# Designing a helical minibinder against NusB

The surface this binder covers on NusB, a transcription antitermination protein from Pseudomonadota, is formed by helices and the short loops beside them. It combines tyrosine and leucine side chains with exposed glycine backbone, and has both acidic and basic residues nearby.

Target sequence: MTETPHRRPRRGRSASRELALQALYQWQLGGQRGQDVLLEFLAERMTPAADTEFFKELVMQVTERSAELDAVLGEFSDRPTAQLDPVEHGVLLIGLYELAHRVEIPWRVVINEAVDLCRRYGGSDSHRFVNALLDRAARRYRALETGAAG

Starting binder sequence: VDAIERRFERLARRFLRRQGIDPEDAPFLVRVAMRKVRRQLRYFRRRLARASRADRRRLERRFIRRAFSRFFFFVADFRRARDDRDDDDDD

Predicted structure:
């Protein structure tokens, strides 16, 4: 008897990832720099449940490193990164950033959070695509932690 | 102003059709979104009046993109709330 938790309140870093996805979605539509989207969200969109410093980090680091992160995505993706669904793309950028630069966050947590965002906001198969790609990326960034597991 | 509202409404309705949103729900979703957009336009018009002619198109596109981004996540949350309620009723 598996219960599927929908509509559970997100807290802490999970809430920050959700807000960061929303900011990155808006950023991808164009016409704003990452800093401009960040300032808008800080003024108008923050919730008490979110870890504000983690949210700020995700938005700024992902948008500043977007070329670097997209290059890594291009190594693992069959599709050009410009053609990715904006939800999938935003989730992948957050996940890659965490795998590469927040090594104290366990790789399984990074992937589980990414999958959850895809289940909430992505297409019907988005979570499978994101899971597979980030699993391969974890083998690169977290080789010791994954123990050559895939 | 009237043009910005009409353009956003067309984009929103097209999005709802492409997403397969129940036609019975579409008027509600559009009504909520348009209330938010109209409220935000009051502040935006002051900014637009100060902007150069060259900047006005850019600012209008930014406004519409921002409004659509918020609408996307609003619709996604609405769909999950409906799915949760349907699941809780009987199954």

Every structure and outcome described here is a computer prediction, not a measurement.

The 91-residue binder meets NusB through its third helix. Binder Ser69, Phe72, Phe73 and Ala76 cover the region around target Tyr25 and Tyr121. Binder Arg65 reaches the target backbone at Leu29 and Gly30, while binder Arg66 and Arg70 pair with target Glu40 and Glu44. Each variant is built on the best design so far and compared with it.

## Variant 1

Replacing Lys36 with Glu and Arg61 with Gly gives a design that outperforms the start in silico. Neither original residue touches the target steadily. Glu36, in the binder's second helix, now rests against target Met1, while Gly61 in the third makes no lasting contact. This small change does little to explain the gain. Both replacements are carried forward.

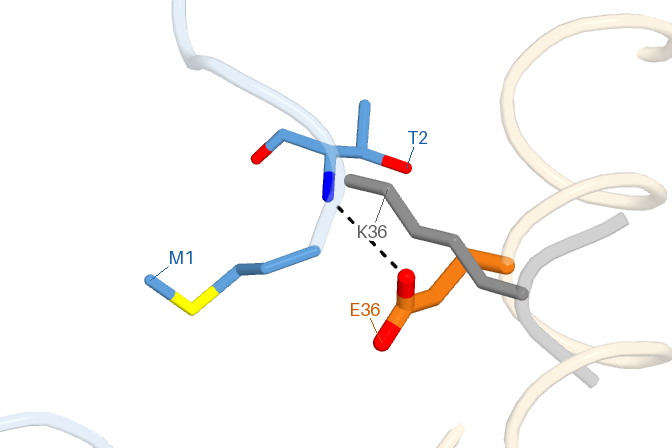
Lys36 to Glu near target Met1 and Thr2, with the old side chain gray, the new one orange and target residues blue. Here and below, any dashes link polar atoms that lie close in one sampled model; the discussion ignores those that don't recur across predictions.

## Variant 2

With Phe72 to Met, Phe73 to Arg and Ala76 to Glu, the design is expected to be a much weaker binder and is set aside. No reliable binding arrangement emerges. Previously, binder Phe72 lay against target Tyr25 and Val87, Phe73 against target Leu21, Gln22, Tyr25 and Tyr121, and Ala76 against target Tyr121. Burying charges in this largely nonpolar patch is probably costly.

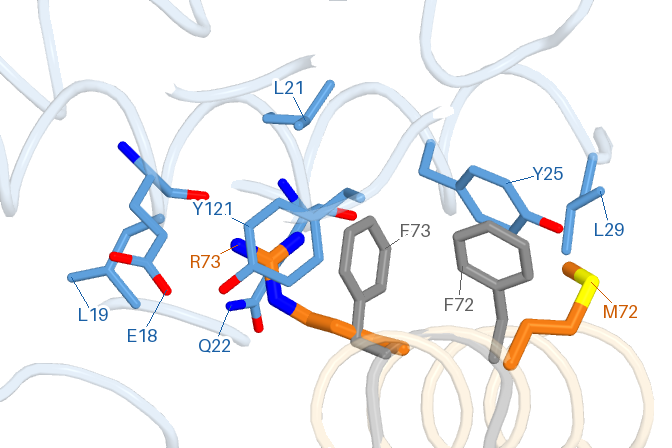
Phe73 to Arg and Phe72 to Met, laid onto the earlier design's pose near target Leu21, Tyr25 and Tyr121.

## Variant 3

Arg62 to His, Arg65 to Glu and Ala76 to Leu together underperform badly in silico and are dropped. The binder shifts, and its residue 62 moves from target Gln32 to Gly31. Binder Arg65 hydrogen-bonded to the backbone of target Leu29 and Gly30, but Glu only grazes them, plausibly because a carboxylate cannot donate to backbone carbonyls. Binder Leu76 still meets target Tyr121, though its bulk may contribute to the shift.

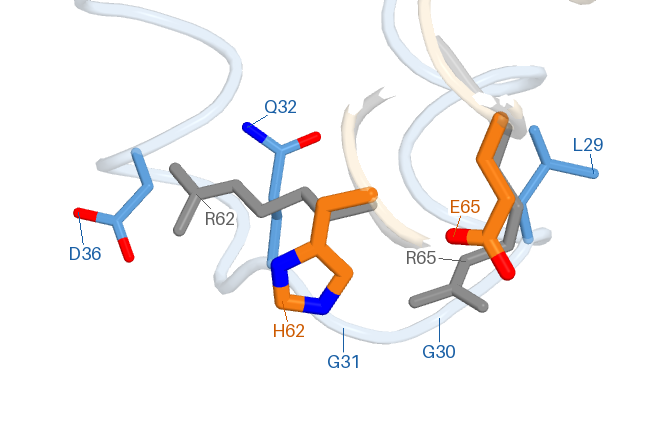
Arg65 to Glu and Arg62 to His beside target Leu29, Gly30, Gly31 and Gln32.

## Variant 4

The replacements Phe15 to His, Ser69 to Thr and Phe72 to Val are expected to make a stronger binder, and all are kept. His15, in the binder's first helix, brushes target Tyr25, where Phe had no steady contact. Binder Thr69 retains serine's contacts with target Tyr25 and Gln26 while adding a methyl group. Binder Val72 keeps target Tyr25 but gives up Val87.

Binder Phe68 also gains contact with target Tyr25 and Leu29, although binder Arg66 loses its salt bridge to target Glu40. A closer fit around the tyrosine may explain the gain, but no single replacement can be credited.

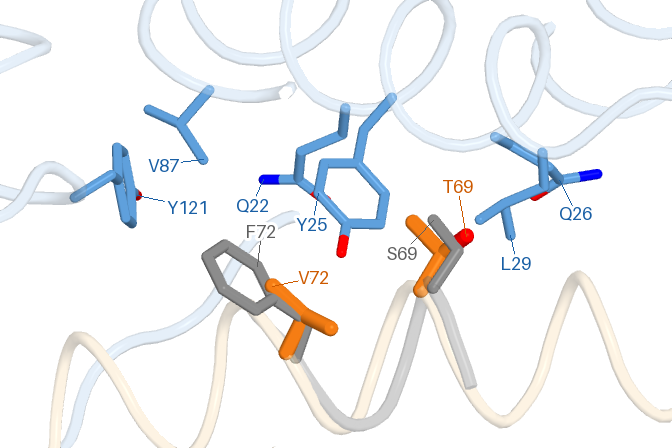
Ser69 to Thr and Phe72 to Val near target Tyr25, Gln26 and Val87.

## Variant 5

Changing Arg65 to His, Arg66 to Lys and Asp84 to Ala yields a design that outperforms the best so far in silico and takes its place. Binder His65 preserves the contact with target Leu29 and the hydrogen bond to the Gly30 backbone, but leaves Gly31. Binder Lys66 keeps the salt bridge to target Glu44 and also lies against Glu40. Binder Ala84 gives up a salt bridge to target Arg7. The shorter side chains at 65 and 66 may suit the spacing, though the contacts do not establish this.

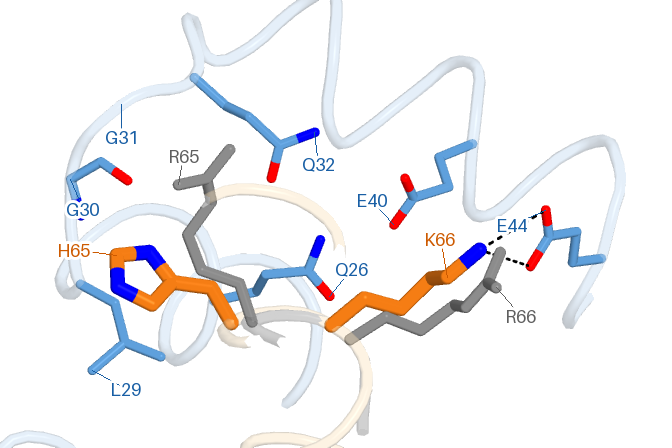
Arg65 to His and Arg66 to Lys near target Leu29, Gly30, Glu40 and Glu44.

## Variant 6

Thr69 to Asn with Arg79 to Leu is expected to be a far weaker binder, so neither is kept. The placement on NusB becomes uncertain. Binder Thr69 sat against target Tyr25 and Gln26, where a larger, more polar amide may fit poorly. Binder Arg79 hydrogen-bonded to the backbone of target Gly122, which a leucine side chain cannot do.

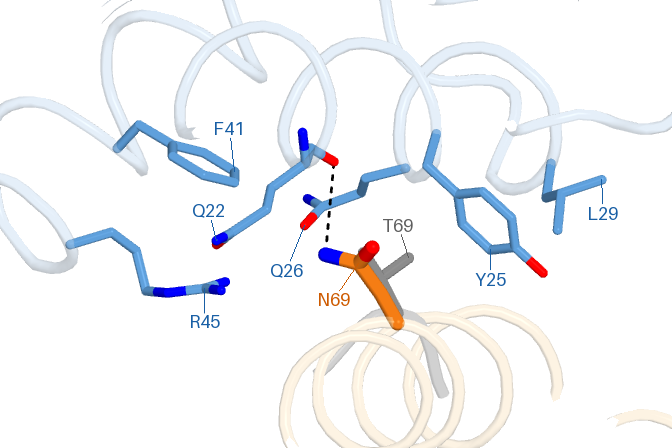
Thr69 to Asn among target Gln22, Tyr25 and Gln26.

## Variant 7

Thr69 to Ser and Val72 to Leu underperform by a wide margin in silico and are discarded. Both original residues touch target Tyr25, and without them no dependable complex is predicted. Each replacement removes a branch next to the backbone, which may loosen the fit. Size alone is a poor explanation, since the starting binder docks with Ser69 and the larger Phe72.

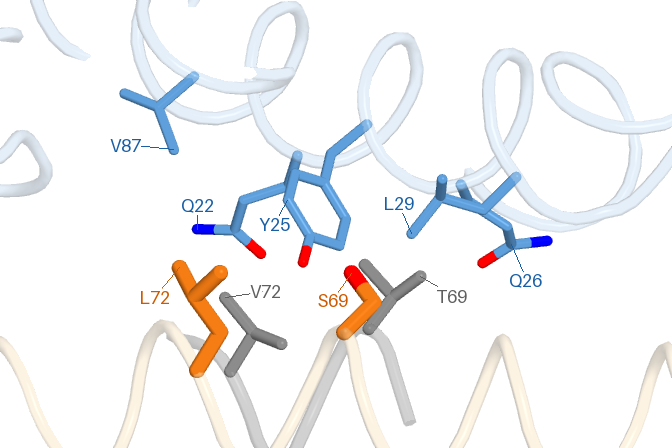
Thr69 to Ser and Val72 to Leu near target Tyr25, Gln26 and Val87.

## Variant 8

With Arg70 to Lys and Asp89 to Arg, performance in silico is about level, and the best design so far stands. Binder Arg70 paired with target Glu44 while sitting near the like-charged Arg45. Lysine loses that pairing and rests against target Arg45, but binder Lys66 gains a salt bridge to target Glu40, perhaps compensating. Binder loop residue 89 has no steady target contact in either form.

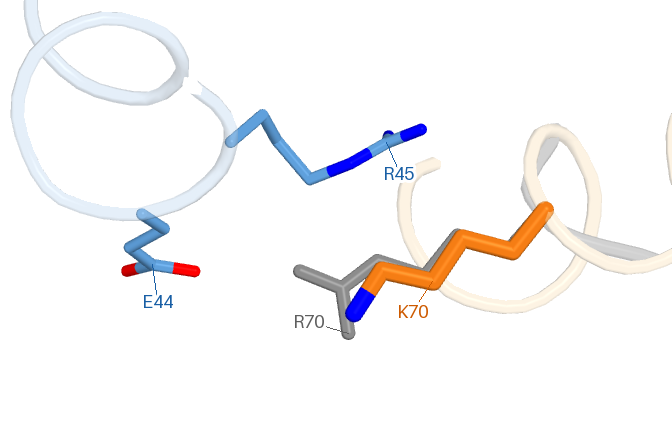
Arg70 to Lys beside target Glu44 and Arg45.

## Variant 9

A much weaker binder is expected from Thr69 to Asn with Arg79 to Ile, and the pair is rejected. Again the binder has no trustworthy placement. Isoleucine cannot supply arginine's hydrogen bond to target Gly122, and asparagine may disturb the packing at target Tyr25 and Gln26. Because Asn69 is shared with variant 6, the two effects cannot be separated.

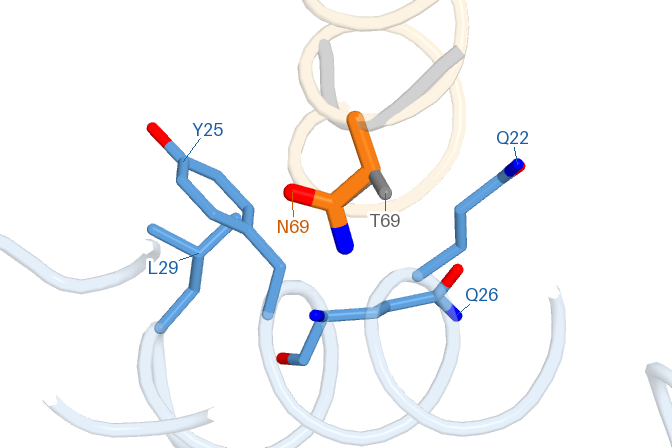
Thr69 to Asn, laid onto the earlier design's pose near target Tyr25 and Gln26.

## Variant 10

Arg62 to Trp and Arg80 to Lys leave expected binding essentially unchanged and are not adopted. Binder Trp62 keeps the contact with target Gln32 and trades a salt bridge to Glu40 for contact with Asp36 and a hydrogen bond to the Gly31 backbone. Binder Lys80 lies against target Arg120 as arginine did, and binder Asp77 gains a salt bridge to that residue. These edges of the interface seem to accept alternatives.

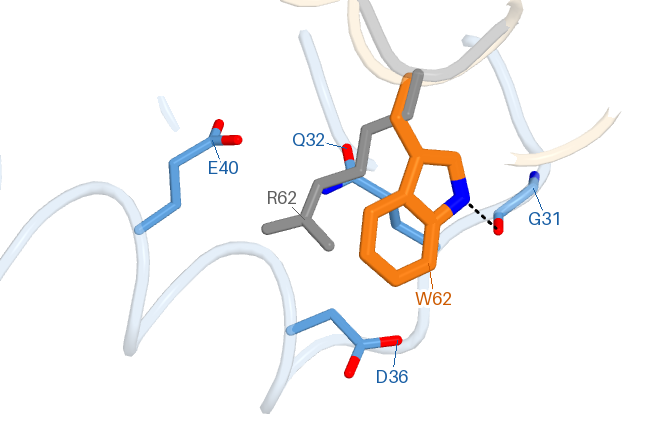
Arg62 to Trp near target Gly31, Gln32, Asp36 and Glu40.

## Variant 11

The combination of Val72 to Leu, Ala76 to Arg and Arg80 to Trp underperforms severely in silico and is abandoned. The original residues touch target Tyr25, Tyr121 and Arg120, respectively, whereas the variant has no reliable docking position. Crowding is a plausible cause, particularly where a long, charged arginine replaces the methyl group facing target Tyr121.

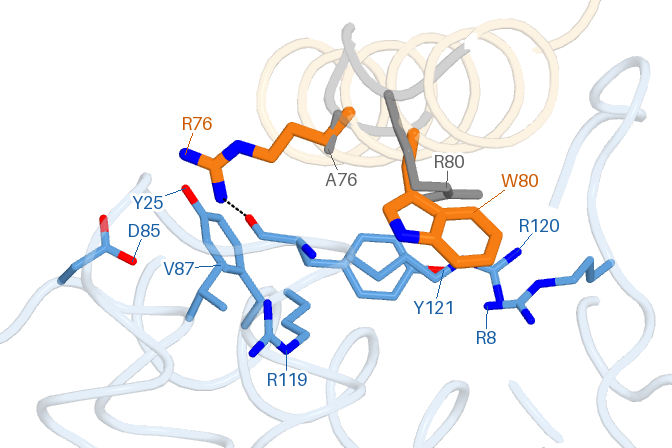
Arg80 to Trp and Ala76 to Arg near target Arg120 and Tyr121.

## Variant 12

His65 to Tyr and Phe68 to Val are expected to give a weaker binder and are not retained. Binder Tyr65 lies against target Leu29 and Gly30 but loses histidine's backbone hydrogen bond, perhaps because its donor sits too far out. Binder Val68 contacts target Leu29, whereas Phe68 lightly touched both Leu29 and Tyr25. A new salt bridge from binder Lys66 to target Glu40 apparently does not make up the difference.

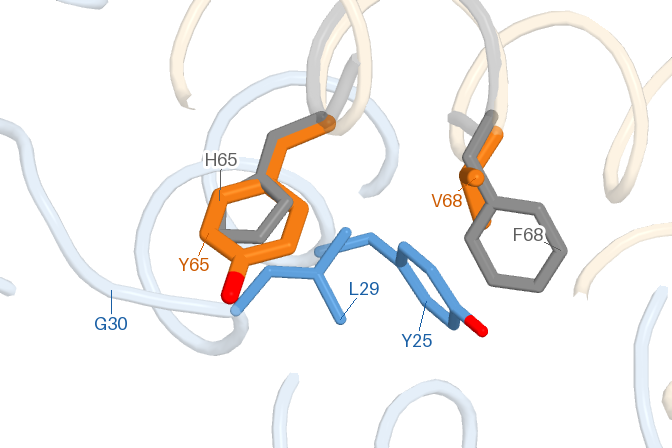
His65 to Tyr and Phe68 to Val beside target Tyr25, Leu29 and Gly30.

## Variant 13

Placing Tyr at both Phe73 and Arg79 makes the design underperform heavily in silico, and it goes no further. Its position on the target is unresolved. Binder Phe73 nestles among target Leu21, Gln22, Tyr25 and Tyr121, where an added hydroxyl may lack room or a partner. Binder Tyr79 may also fail to reproduce arginine's bond to target Gly122.

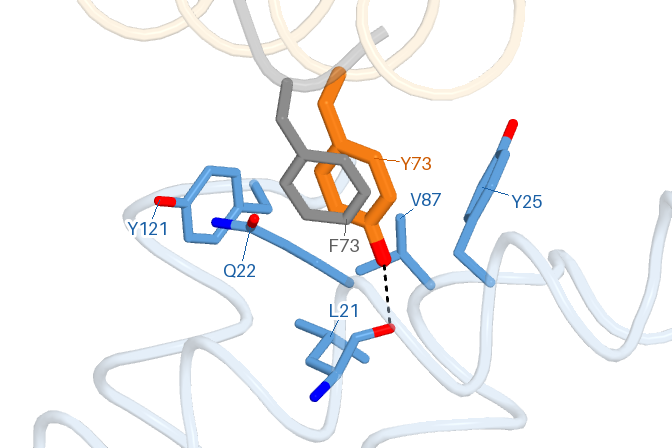
Phe73 to Tyr among target Leu21, Gln22, Tyr25 and Tyr121.

## Variant 14

With His65 to Leu, Lys66 to Thr and Phe73 to Tyr, a far weaker binder is expected, and the replacements are dropped. No convincing complex forms in the model. Leucine cannot provide histidine's hydrogen bond to target Gly30, and threonine cannot provide lysine's salt bridge to target Glu44. Binder Tyr73 is again a suspect, but any of these changes could matter.

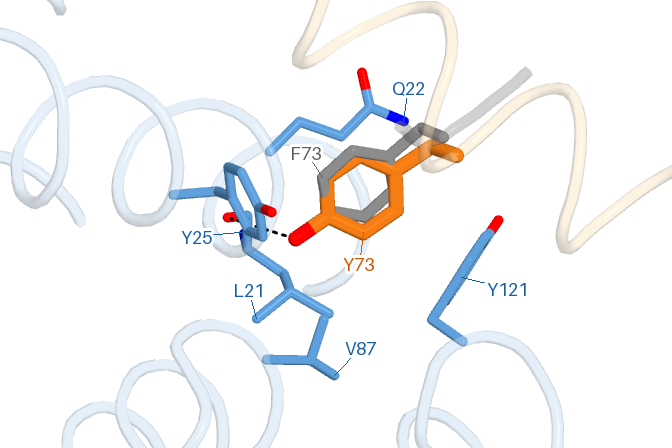
Phe73 to Tyr, shown with target Leu21, Tyr25, Val87 and Tyr121.

## Variant 15

In silico, Thr69 to Ser with Ala76 to Glu greatly underperforms the best design so far, which stays in place. Binder Ser69 still touches target Tyr25 and Gln26, and Glu76 still touches target Tyr121. Binder Arg62 exchanges its salt bridge to target Glu40 for a hydrogen bond to the Gly31 backbone. These similar contacts hardly explain so large a loss, although shielding a carboxylate from water against the tyrosine could be costly.

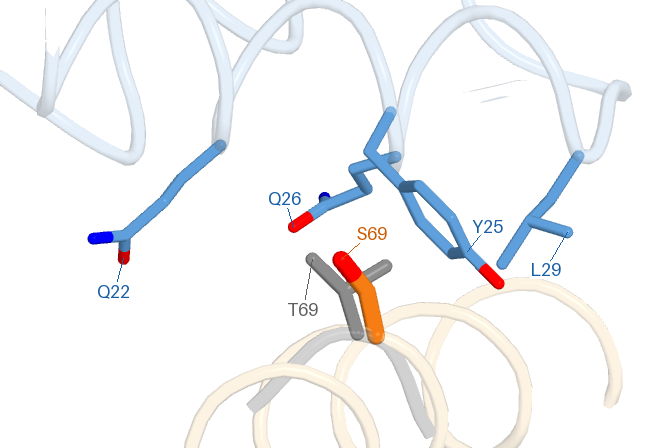
Thr69 to Ser near target Gln22, Tyr25 and Gln26.

## Variant 16

Phe68 to Ile, Thr69 to Leu and Phe73 to Leu are expected to produce a much weaker binder and are not carried forward. Binder Ile68 meets target Tyr25 and Leu29 more fully than Phe did, but the binder shifts. Its Leu69 moves from target Tyr25 and Gln26 to Gln22, and Leu73 retains only target Tyr121. Binder Arg70 loses target Glu44, and binder Arg80 loses target Arg120, while the first helix picks up contacts. Shape appears to matter here as well as hydrophobicity.

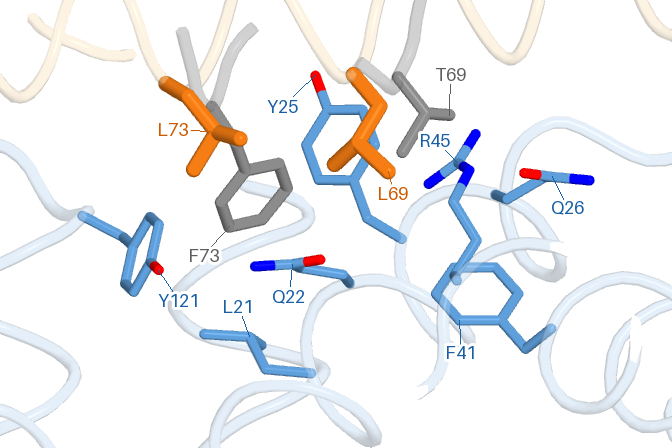
Phe73 to Leu and Thr69 to Leu near target Gln22, Tyr25, Gln26 and Tyr121.

## The resulting design

The best design overall is variant 5, which also carries the replacements from variants 1 and 4. It far outperforms the start in silico, and its interface is predicted with confidence.

Final binder sequence: VDAIERRFERLARRHLRRQGIDPEDAPFLVRVAMREVRRQLRYFRRRLARASRADRRRLEGRFIHKAFTRFVFFVADFRRARDARDDDDDD

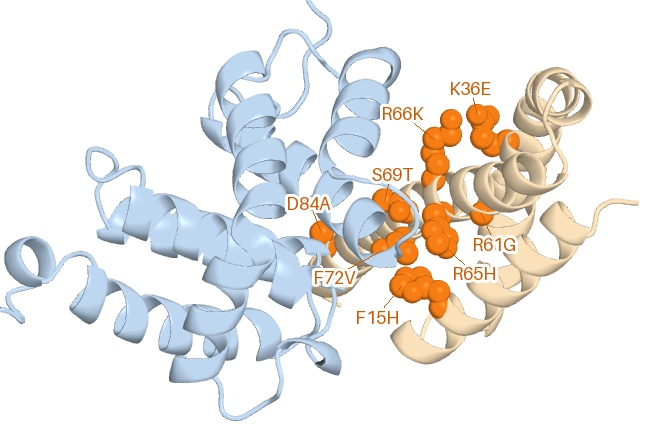
The final complex, with the target pale blue, the binder pale orange and side chains that differ from the start as orange spheres.

## What NusB asks of a binder

The predictions favor a helix fitted closely around target Tyr25 and Tyr121. At its center, binder Phe73 supplies a nonpolar ring, Thr69 and Val72 supply compact branched side chains, and Ala76 stays small and uncharged.

Around this center, they favor a hydrogen-bond donor such as His at binder position 65 for the target Gly30 backbone, and Arg at 79 for the Gly122 backbone. Positive side chains at binder positions 66 and 70 suit the acidic patch of target Glu40 and Glu44. Binder positions 62 and 80 appear more flexible.

The predictions argue against charge or bulk at binder position 76, replacing Phe73 even with Tyr, exchanging Thr69 or Val72 for near relatives, and giving up the hydrogen bonds to the target backbone. Since every variant combines replacements, each of these preferences remains an inference.